Engineer: What surface does this minibinder cover on TsaE, the tRNA threonylcarbamoyladenosine biosynthesis protein from Flavobacteriales?

The target sequence is MIIEIENESALKQAAEKLISTYGLGVYAFKGDMGAGKTTFIRNILHYIGISDFEGSPTFAIIQCYGGTNLIYHLDCYRIENQAEGFDIGLFELFTDSAYFFIEWPEKIESFLPTNVIWVYIRKEENSEKRIIEITHDNQP

The starting binder is QRKILSPKKKREIRRLKRQLRRGAKPYFERAVEAKKAGDDEKYRANVARTHRIHDFYAREIAKVRA

A model of the two together, with the target as the first chain:
């Protein structure tokens, strides 16, 4: 699935379509710094009922939100090796029935379960336009 | 809607998570060493084992939460 984003309204609509399509699960966000990963996650969180977005949890690594469903926002930028991920309990975390929104997922590849929803975001050169490409590992 | 879990259910989930961690640890460590050594086949085999262990315990935990 490929979505072209020209403005914030289109980004909001993309967030709604993503969540309506896949529901609870693990969403892994790839893209260069500045591509709009955090902004897209903010719109997703707003759609599922979180009005007080706290930004990317770069230092804390994991931010949890309550509500109708359990929601985890992970920023793995600072994870330096696989042992760090194991020590903070990533295997145990993915046993929860929840939304997981993961920035820098390549840092924790060995911990990711099956059926990850991959979200690639890139910015068009010399434009504010973004392209969101969504794939998933397994067919149903 | 999330359900409030009894103290008994919370203890059982913690026990299952400890078992998951203990069961996965040796395969995770082998995968880490295989990656350092460039042994892609051994890396993939050990990661696949950790996924199977994770999936088993995820199902067991879901039963307790139900």
């Amino acid at each position: 699935m490929i979505i072209e984003i020209e403005n914030e309204s289109a980004l909001k609509q993309a967030a709604e379509k993503l969540i309506s399509t896949y529901g609870l699960g693990v969403y892994a966000f790839k893209g260069d710094m500045g591509a709009g990963k955090t902004t897209f996650i903010r719109n997703i969180l707003h759609y599922i009922g979180i009005s007080d977005f706290e930004g990317s949890p770069t230092f804390a690594i994991i931010q949890c939100y309550g509500g109708t469903n359990l929601i985890y926002h992970l920023d793995c930028y600072r994870i330096e090796n696989q042992a760090e991920g194991f020590d903070i309990g990533l295997f145990e975390l993915f046993t929860d029935s929840a939304y997981f929104f993961i920035e820098w997922p390549e840092k924790i590849e060995s911990f990711l379960p099956t059926n990850v929803i991959w979200v690639y975001i890139r910015k068009e050169e010399n434009s504010e336009k973004r392209i969101i490409e969504i794939t998933h590992d397994n067919q149903p | 809607q999330r359900k409030i879990l009894s103290p008994k259910k919370k203890r059982e989930i913690r026990r299952l998570k400890r078992q998951l961690r203990r069961g996965a640890k040796p395969y995770f460590e082998r995968a880490v060493e295989a990656k350092k050594a460039g042994d892609d086949e051994k890396y993939r085999a050990n990661v696949a084992r950790t996924h199977r262990i994770h999936d088993f315990y995820a199902r067991e935990i879901a039963k307790v939460r139900a």

Analyst: It covers a patch of short helices and loops, where the target's F86, F91, F94 and F111 lie beside acidic D87, E92 and D96. The binder lays two helices across it. Every structure and binding effect here comes from computation, not experiment.

Engineer: Does changing the binder's H51 to glutamine, H51Q, favour binding or disfavour it?

Analyst: Favours it, by prediction. Both side chains hydrogen-bond from the second helix to the backbone of the target's L112, so the contacts don't explain the gain. Q51 stays.

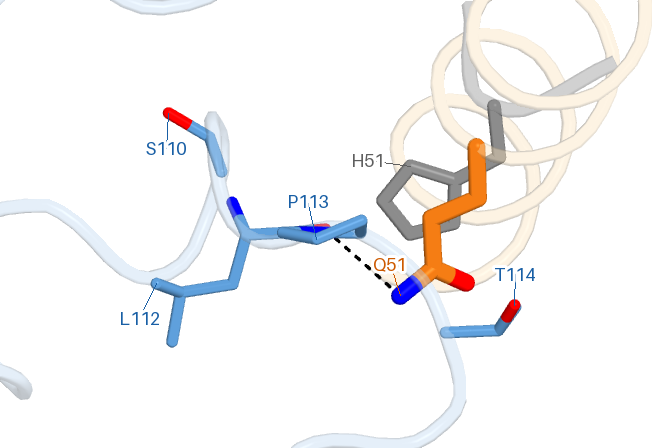
H51Q near target S110, L112, P113 and T114, with the old side chain gray, the new one orange and target residues blue. Only one of the repeated predictions is pictured each time, with dashes for its possible hydrogen bonds; the discussion ignores those that don't recur across predictions.

Engineer: I'm worried H54F might wreck binding. Should I be?

Analyst: No, it's predicted to enhance it greatly. Histidine, on the second helix, touches target F94 and P113 and hydrogen-bonds to the F94 backbone. Phenylalanine gives up that bond but extends the packing to F91 and T95. A nonpolar ring probably suits this greasy spot. F54 is kept.

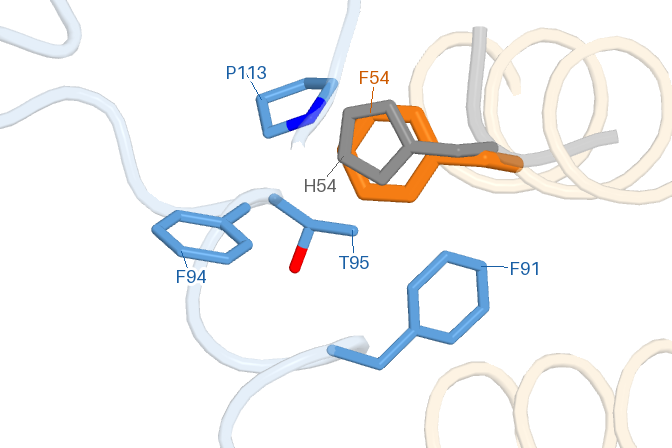
H54F among target F91, F94, T95 and P113.

Engineer: Up, down or flat: how does K35R affect binding?

Analyst: Flat, in the model. Either positive side chain forms a salt bridge from the first helix to target E109, so they seem interchangeable. K35 remains.

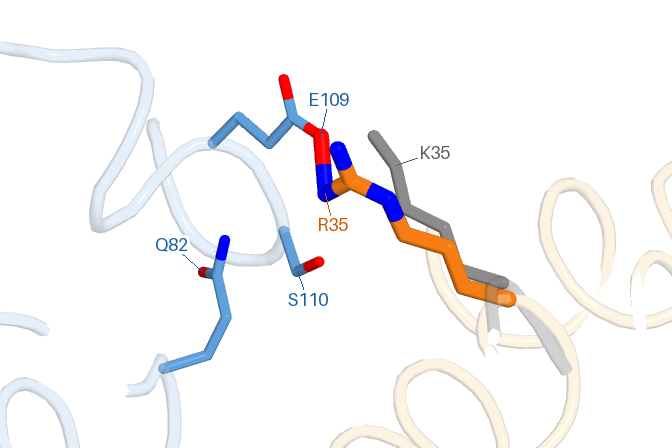
K35R near target Q82, E109 and S110.

Engineer: Does K17S/F54Y help or hurt?

Analyst: It's predicted to hurt badly. K17, on the first helix, normally lies against target E92 and pairs with D96. Serine is short and uncharged, while tyrosine adds a hydroxyl to the ring at 54. The mutant has no reliable placement, and I can't separate the changes. Neither is kept.

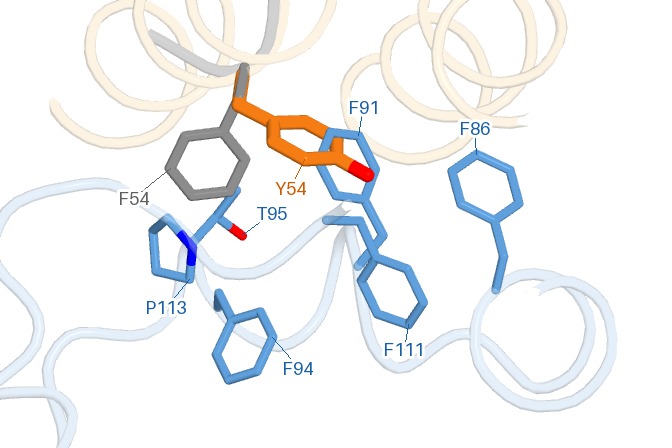
F54Y, laid onto the earlier design's pose, near target F91, F94, T95 and P113.

Engineer: Should I worry about F54V/A58E?

Analyst: Yes, binding is predicted to worsen. Valine keeps only target F91 from the ring's contacts. A58, further along that helix, grazes T95, and glutamate finds no lasting partner. Lost packing is a plausible cause, though either change could contribute. Both are dropped.

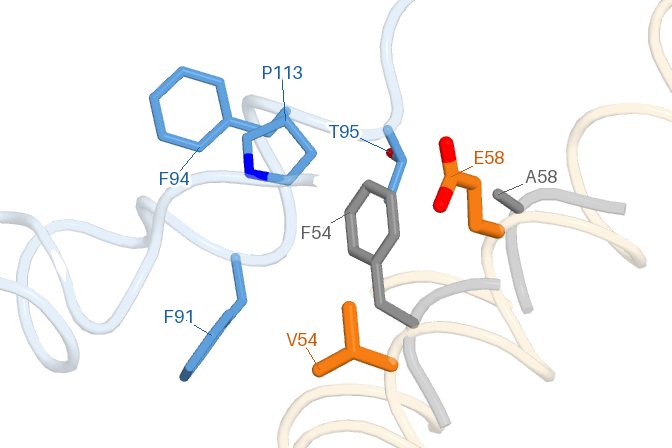
F54V/A58E beside target F91, F94, T95 and P113.

Engineer: Up, down or flat for F28L?

Analyst: Down, as computed. F28 reaches from the first helix to target Q82, A83, F86 and F111. Leucine keeps the phenylalanines and picks up S110, but loses Q82 and A83. The broader ring seems to fill the space better, so it stays.

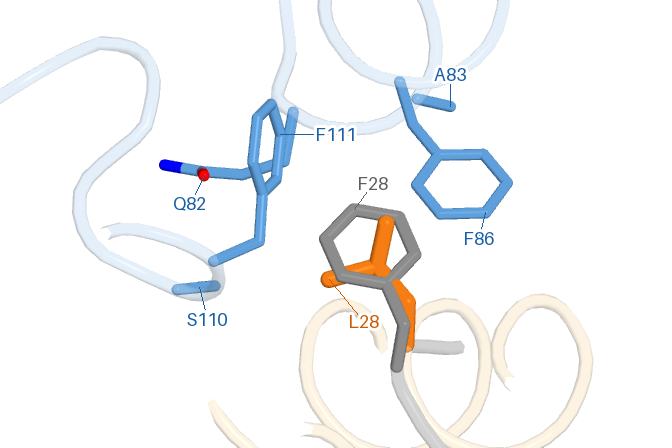
F28L among target Q82, A83, F86, S110 and F111.

Engineer: Does R22K/F54R favour binding?

Analyst: It strongly disfavours it, by prediction. Neither residue at 22, on the first helix, steadily touches the target. R54 hydrogen-bonds to the backbones of target F91 and F111 but loses F94 and P113. I suspect the charge among nonpolar groups, although it isn't tested alone. The mutant is set aside.

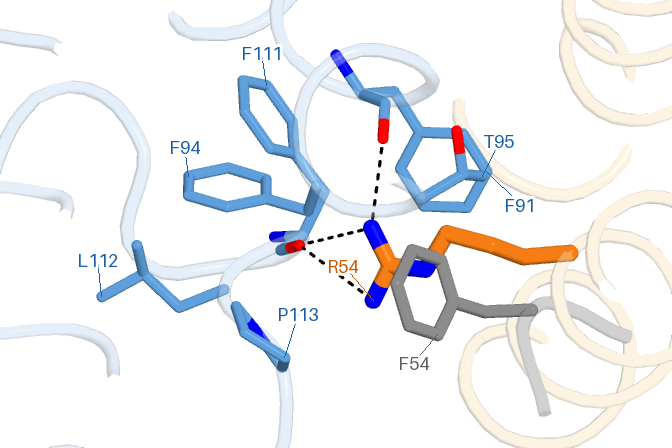
F54R near target F91, F94, T95, F111 and P113.

Engineer: Could K25L damage binding?

Analyst: Yes, the predicted loss is large. From the first helix, lysine rests on target F86 and forms a salt bridge with D87. Leucine keeps only F86, and the binder's R21 also loses its bond to the D87 backbone. This acidic edge may prefer a positive neighbour. K25 stays.

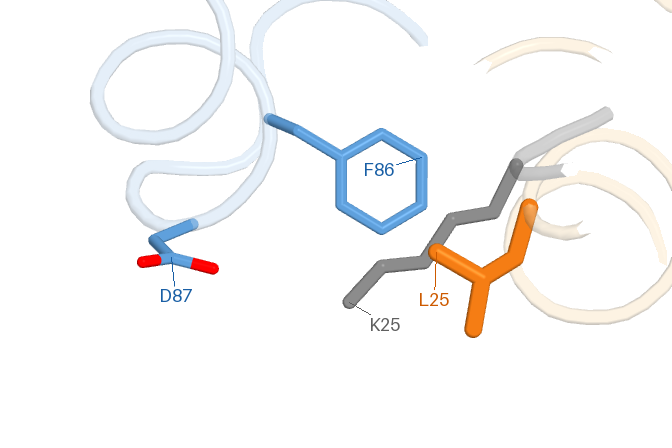
K25L beside target F86 and D87.

Engineer: Which way does K17P move binding?

Analyst: Sharply down, in the prediction, with no dependable binding position. Proline can't replace lysine's salt bridge to target D96, and it lacks the backbone hydrogen a helix needs. Either could matter, and lysine is retained.

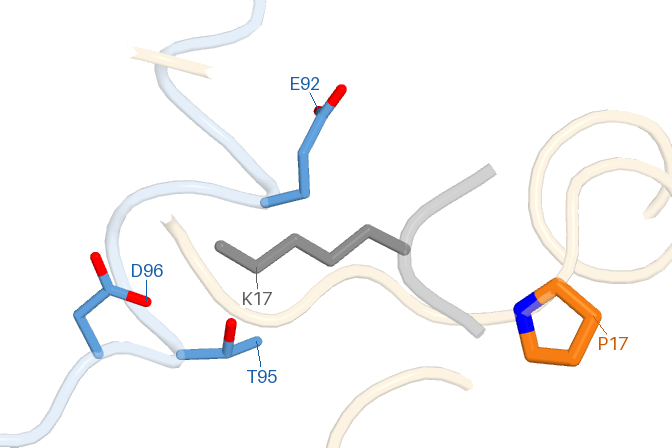
K17P, laid onto the earlier design's pose, near target E92, T95 and D96.

Engineer: Is F54L/A58H favourable or unfavourable?

Analyst: Very unfavourable, as modelled. Leucine holds target F94 and P113 but lets go of F91 and T95, although H58 now leans on T95. That fits a need for a ring at 54, but histidine may share the blame. Neither carries forward.

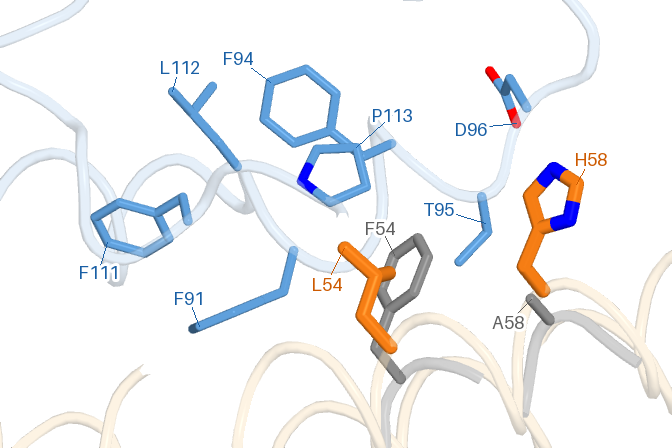
F54L/A58H near target F91, F94, T95 and P113.

Engineer: I'm uneasy about A24V. Should I be?

Analyst: No, it's expected to improve binding. Both residues touch target F91 from the first helix, and valine's extra bulk may fit more snugly. The binder's F28 gains contact with F91 too. The K25 bridge to D87 disappears, so that bridge alone may not explain the K25L result. V24 joins the best design so far.

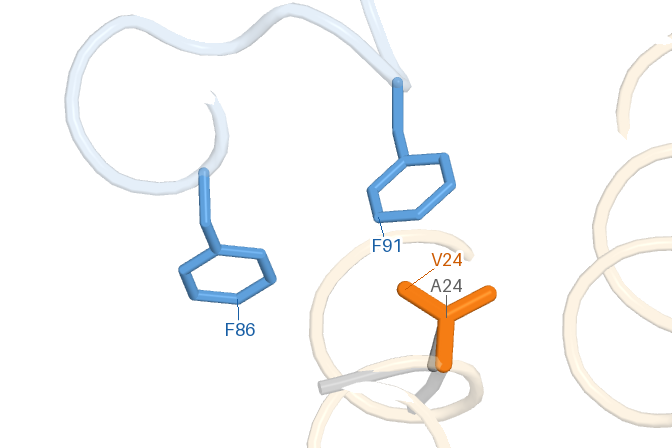
A24V beside target F86 and F91.

Engineer: Up, down or flat for L20A/D55W?

Analyst: Far down, by prediction, and the mutant can't be placed with confidence. Alanine trims a first-helix leucine that sits on target F91. Tryptophan adds bulk on the second helix, where aspartate just brushes T114. Lost packing or crowding could be responsible, and both changes are discarded.

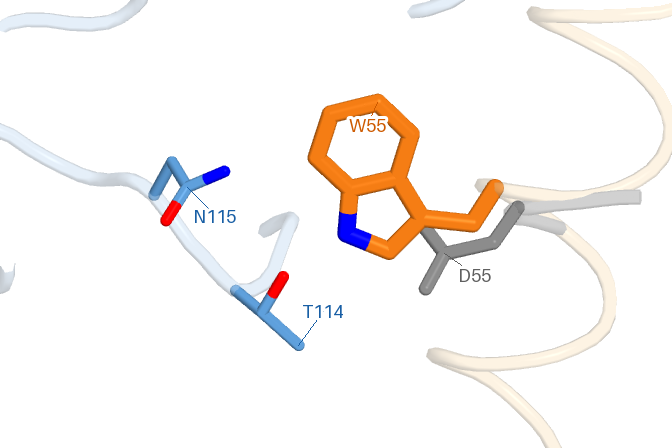
D55W, laid onto the earlier design's pose, near target T114 and N115.

Engineer: Does V32M/D55E favour binding or disfavour it?

Analyst: Favours it, in the model. V32, on the first helix, has no stable contact in the best design so far, whereas the longer methionine reaches target Q82. E55 only skims T114, as aspartate does. The added reach may be what helps, but the changes come together, and both are kept.

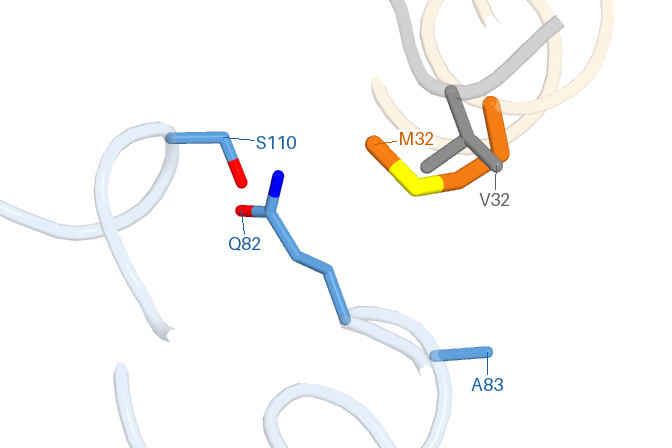
V32M near target Q82, A83 and S110.

Engineer: Might R21H/Y43N wreck binding?

Analyst: Yes, it's predicted to be much weaker. Histidine still touches target F86 and E92, but loses arginine's bond to the F86 backbone and swaps its E92 salt bridge for a hydrogen bond. On the second helix, asparagine loses tyrosine's hydrogen bonds to Q82 and E109, and the binder shifts. Both replacements may be too short, and neither stays.

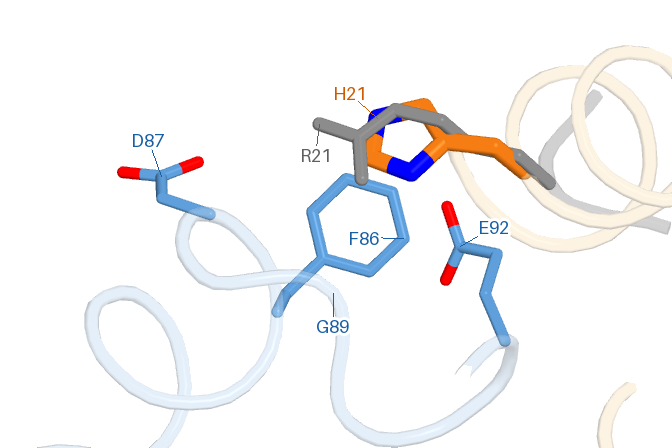
R21H near target F86, D87, G89 and E92.

Engineer: Up, down or flat for F54Y alone?

Analyst: About flat, as computed. Tyrosine keeps target F94, T95 and P113, trading F91 contact for a hydrogen bond to the F94 backbone. That points toward K17S as the trouble in the earlier pair, though the surrounding design now differs. F54 remains.

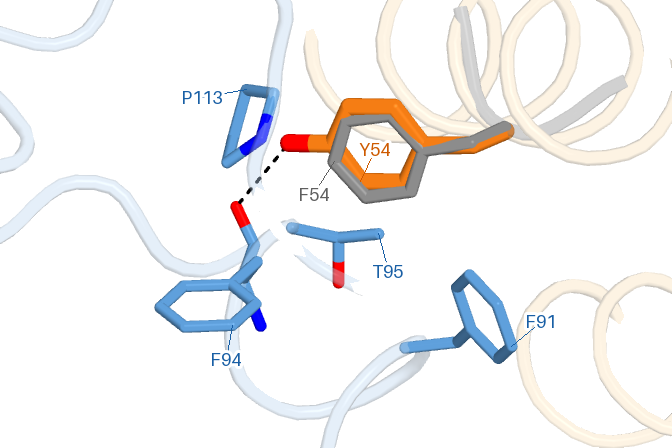
F54Y among target F91, F94, T95 and P113.

Engineer: Does R2E/L20N help or hurt?

Analyst: The prediction is that it hurts a lot. R2, in the binder's opening loop, makes a backbone-to-backbone hydrogen bond with target T68, while E2 merely grazes L70. N20 bonds to the F91 backbone instead of packing against that residue. Losing nonpolar cover may be costly, but so may the charge reversal. Both are rejected.

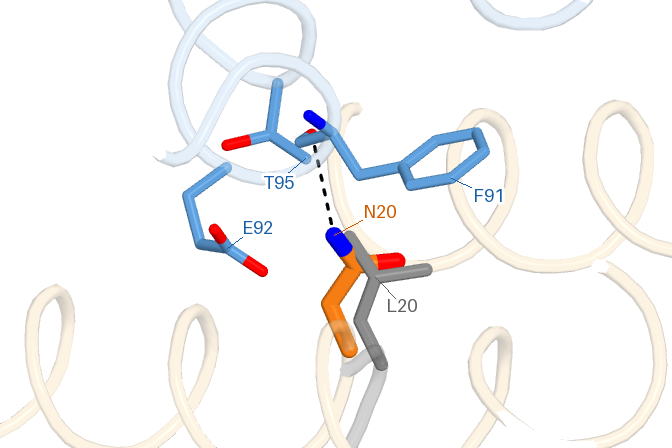
L20N near target F91, E92 and T95.

Engineer: Should I worry about F28L in the best design so far?

Analyst: Yes, the predicted drop is large this time, and no trustworthy pose emerges. The ring here spans target Q82, A83, F86, F91 and F111, which leucine is probably too small to cover. F28 stays.

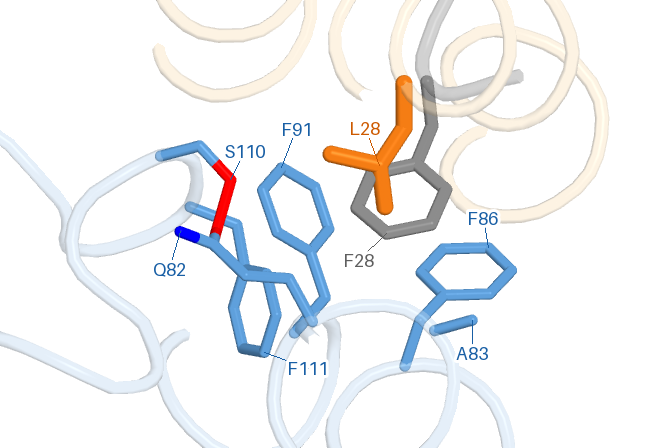
F28L, with target Q82, A83, F86, F91, S110 and F111.

Engineer: And K17Y: up, down or flat?

Analyst: Down, by prediction. Tyrosine still lies against target E92 but loses the D96 salt bridge. Every replacement tried at 17 removes the positive charge, and each mutant fares worse, suggesting the charge matters. K17 stays.

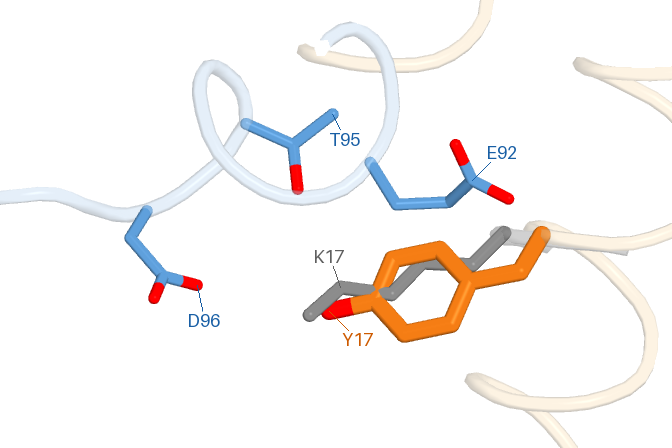
K17Y near target E92, T95 and D96.

Engineer: Which design comes out best overall?

Analyst: The one carrying A24V/V32M/H51Q/H54F/D55E. It's predicted to bind far better than the start, with a confidently modelled interface.

Its sequence is QRKILSPKKKREIRRLKRQLRRGVKPYFERAMEAKKAGDDEKYRANVARTQRIFEFYAREIAKVRA

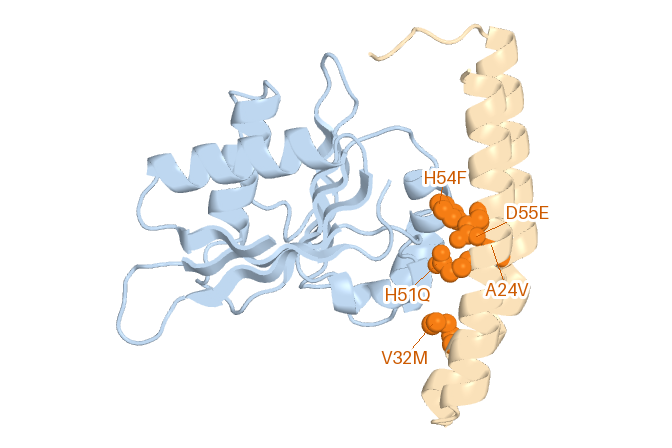
The whole final complex, with the target pale blue, the binder pale orange and side chains that differ from the start as orange spheres.

Engineer: So what does this target want from a binder?

Analyst: The predictions favour large aromatic rings against its phenylalanine-rich patch: phenylalanine at binder position 28, and phenylalanine or tyrosine at 54. Valine at 24 adds nonpolar cover on target F91, and leucine at 20 probably serves the same role.

Around that core, they favour long positive side chains near the target's acids: K17 by D96, K25 by F86 and D87, and lysine or arginine at 35 by E109. Glutamine suits 51, beside the target's L112 backbone. Support for the binder's R21, Y43, M32 and E55 comes only from paired changes, so it's less certain.

The predictions argue against shrinking the rings, putting charge at 54, removing it at 17 or 25, or placing proline at 17. New hydrogen bonds at 20 or 54 don't rescue mutants that give up much of their nonpolar packing there.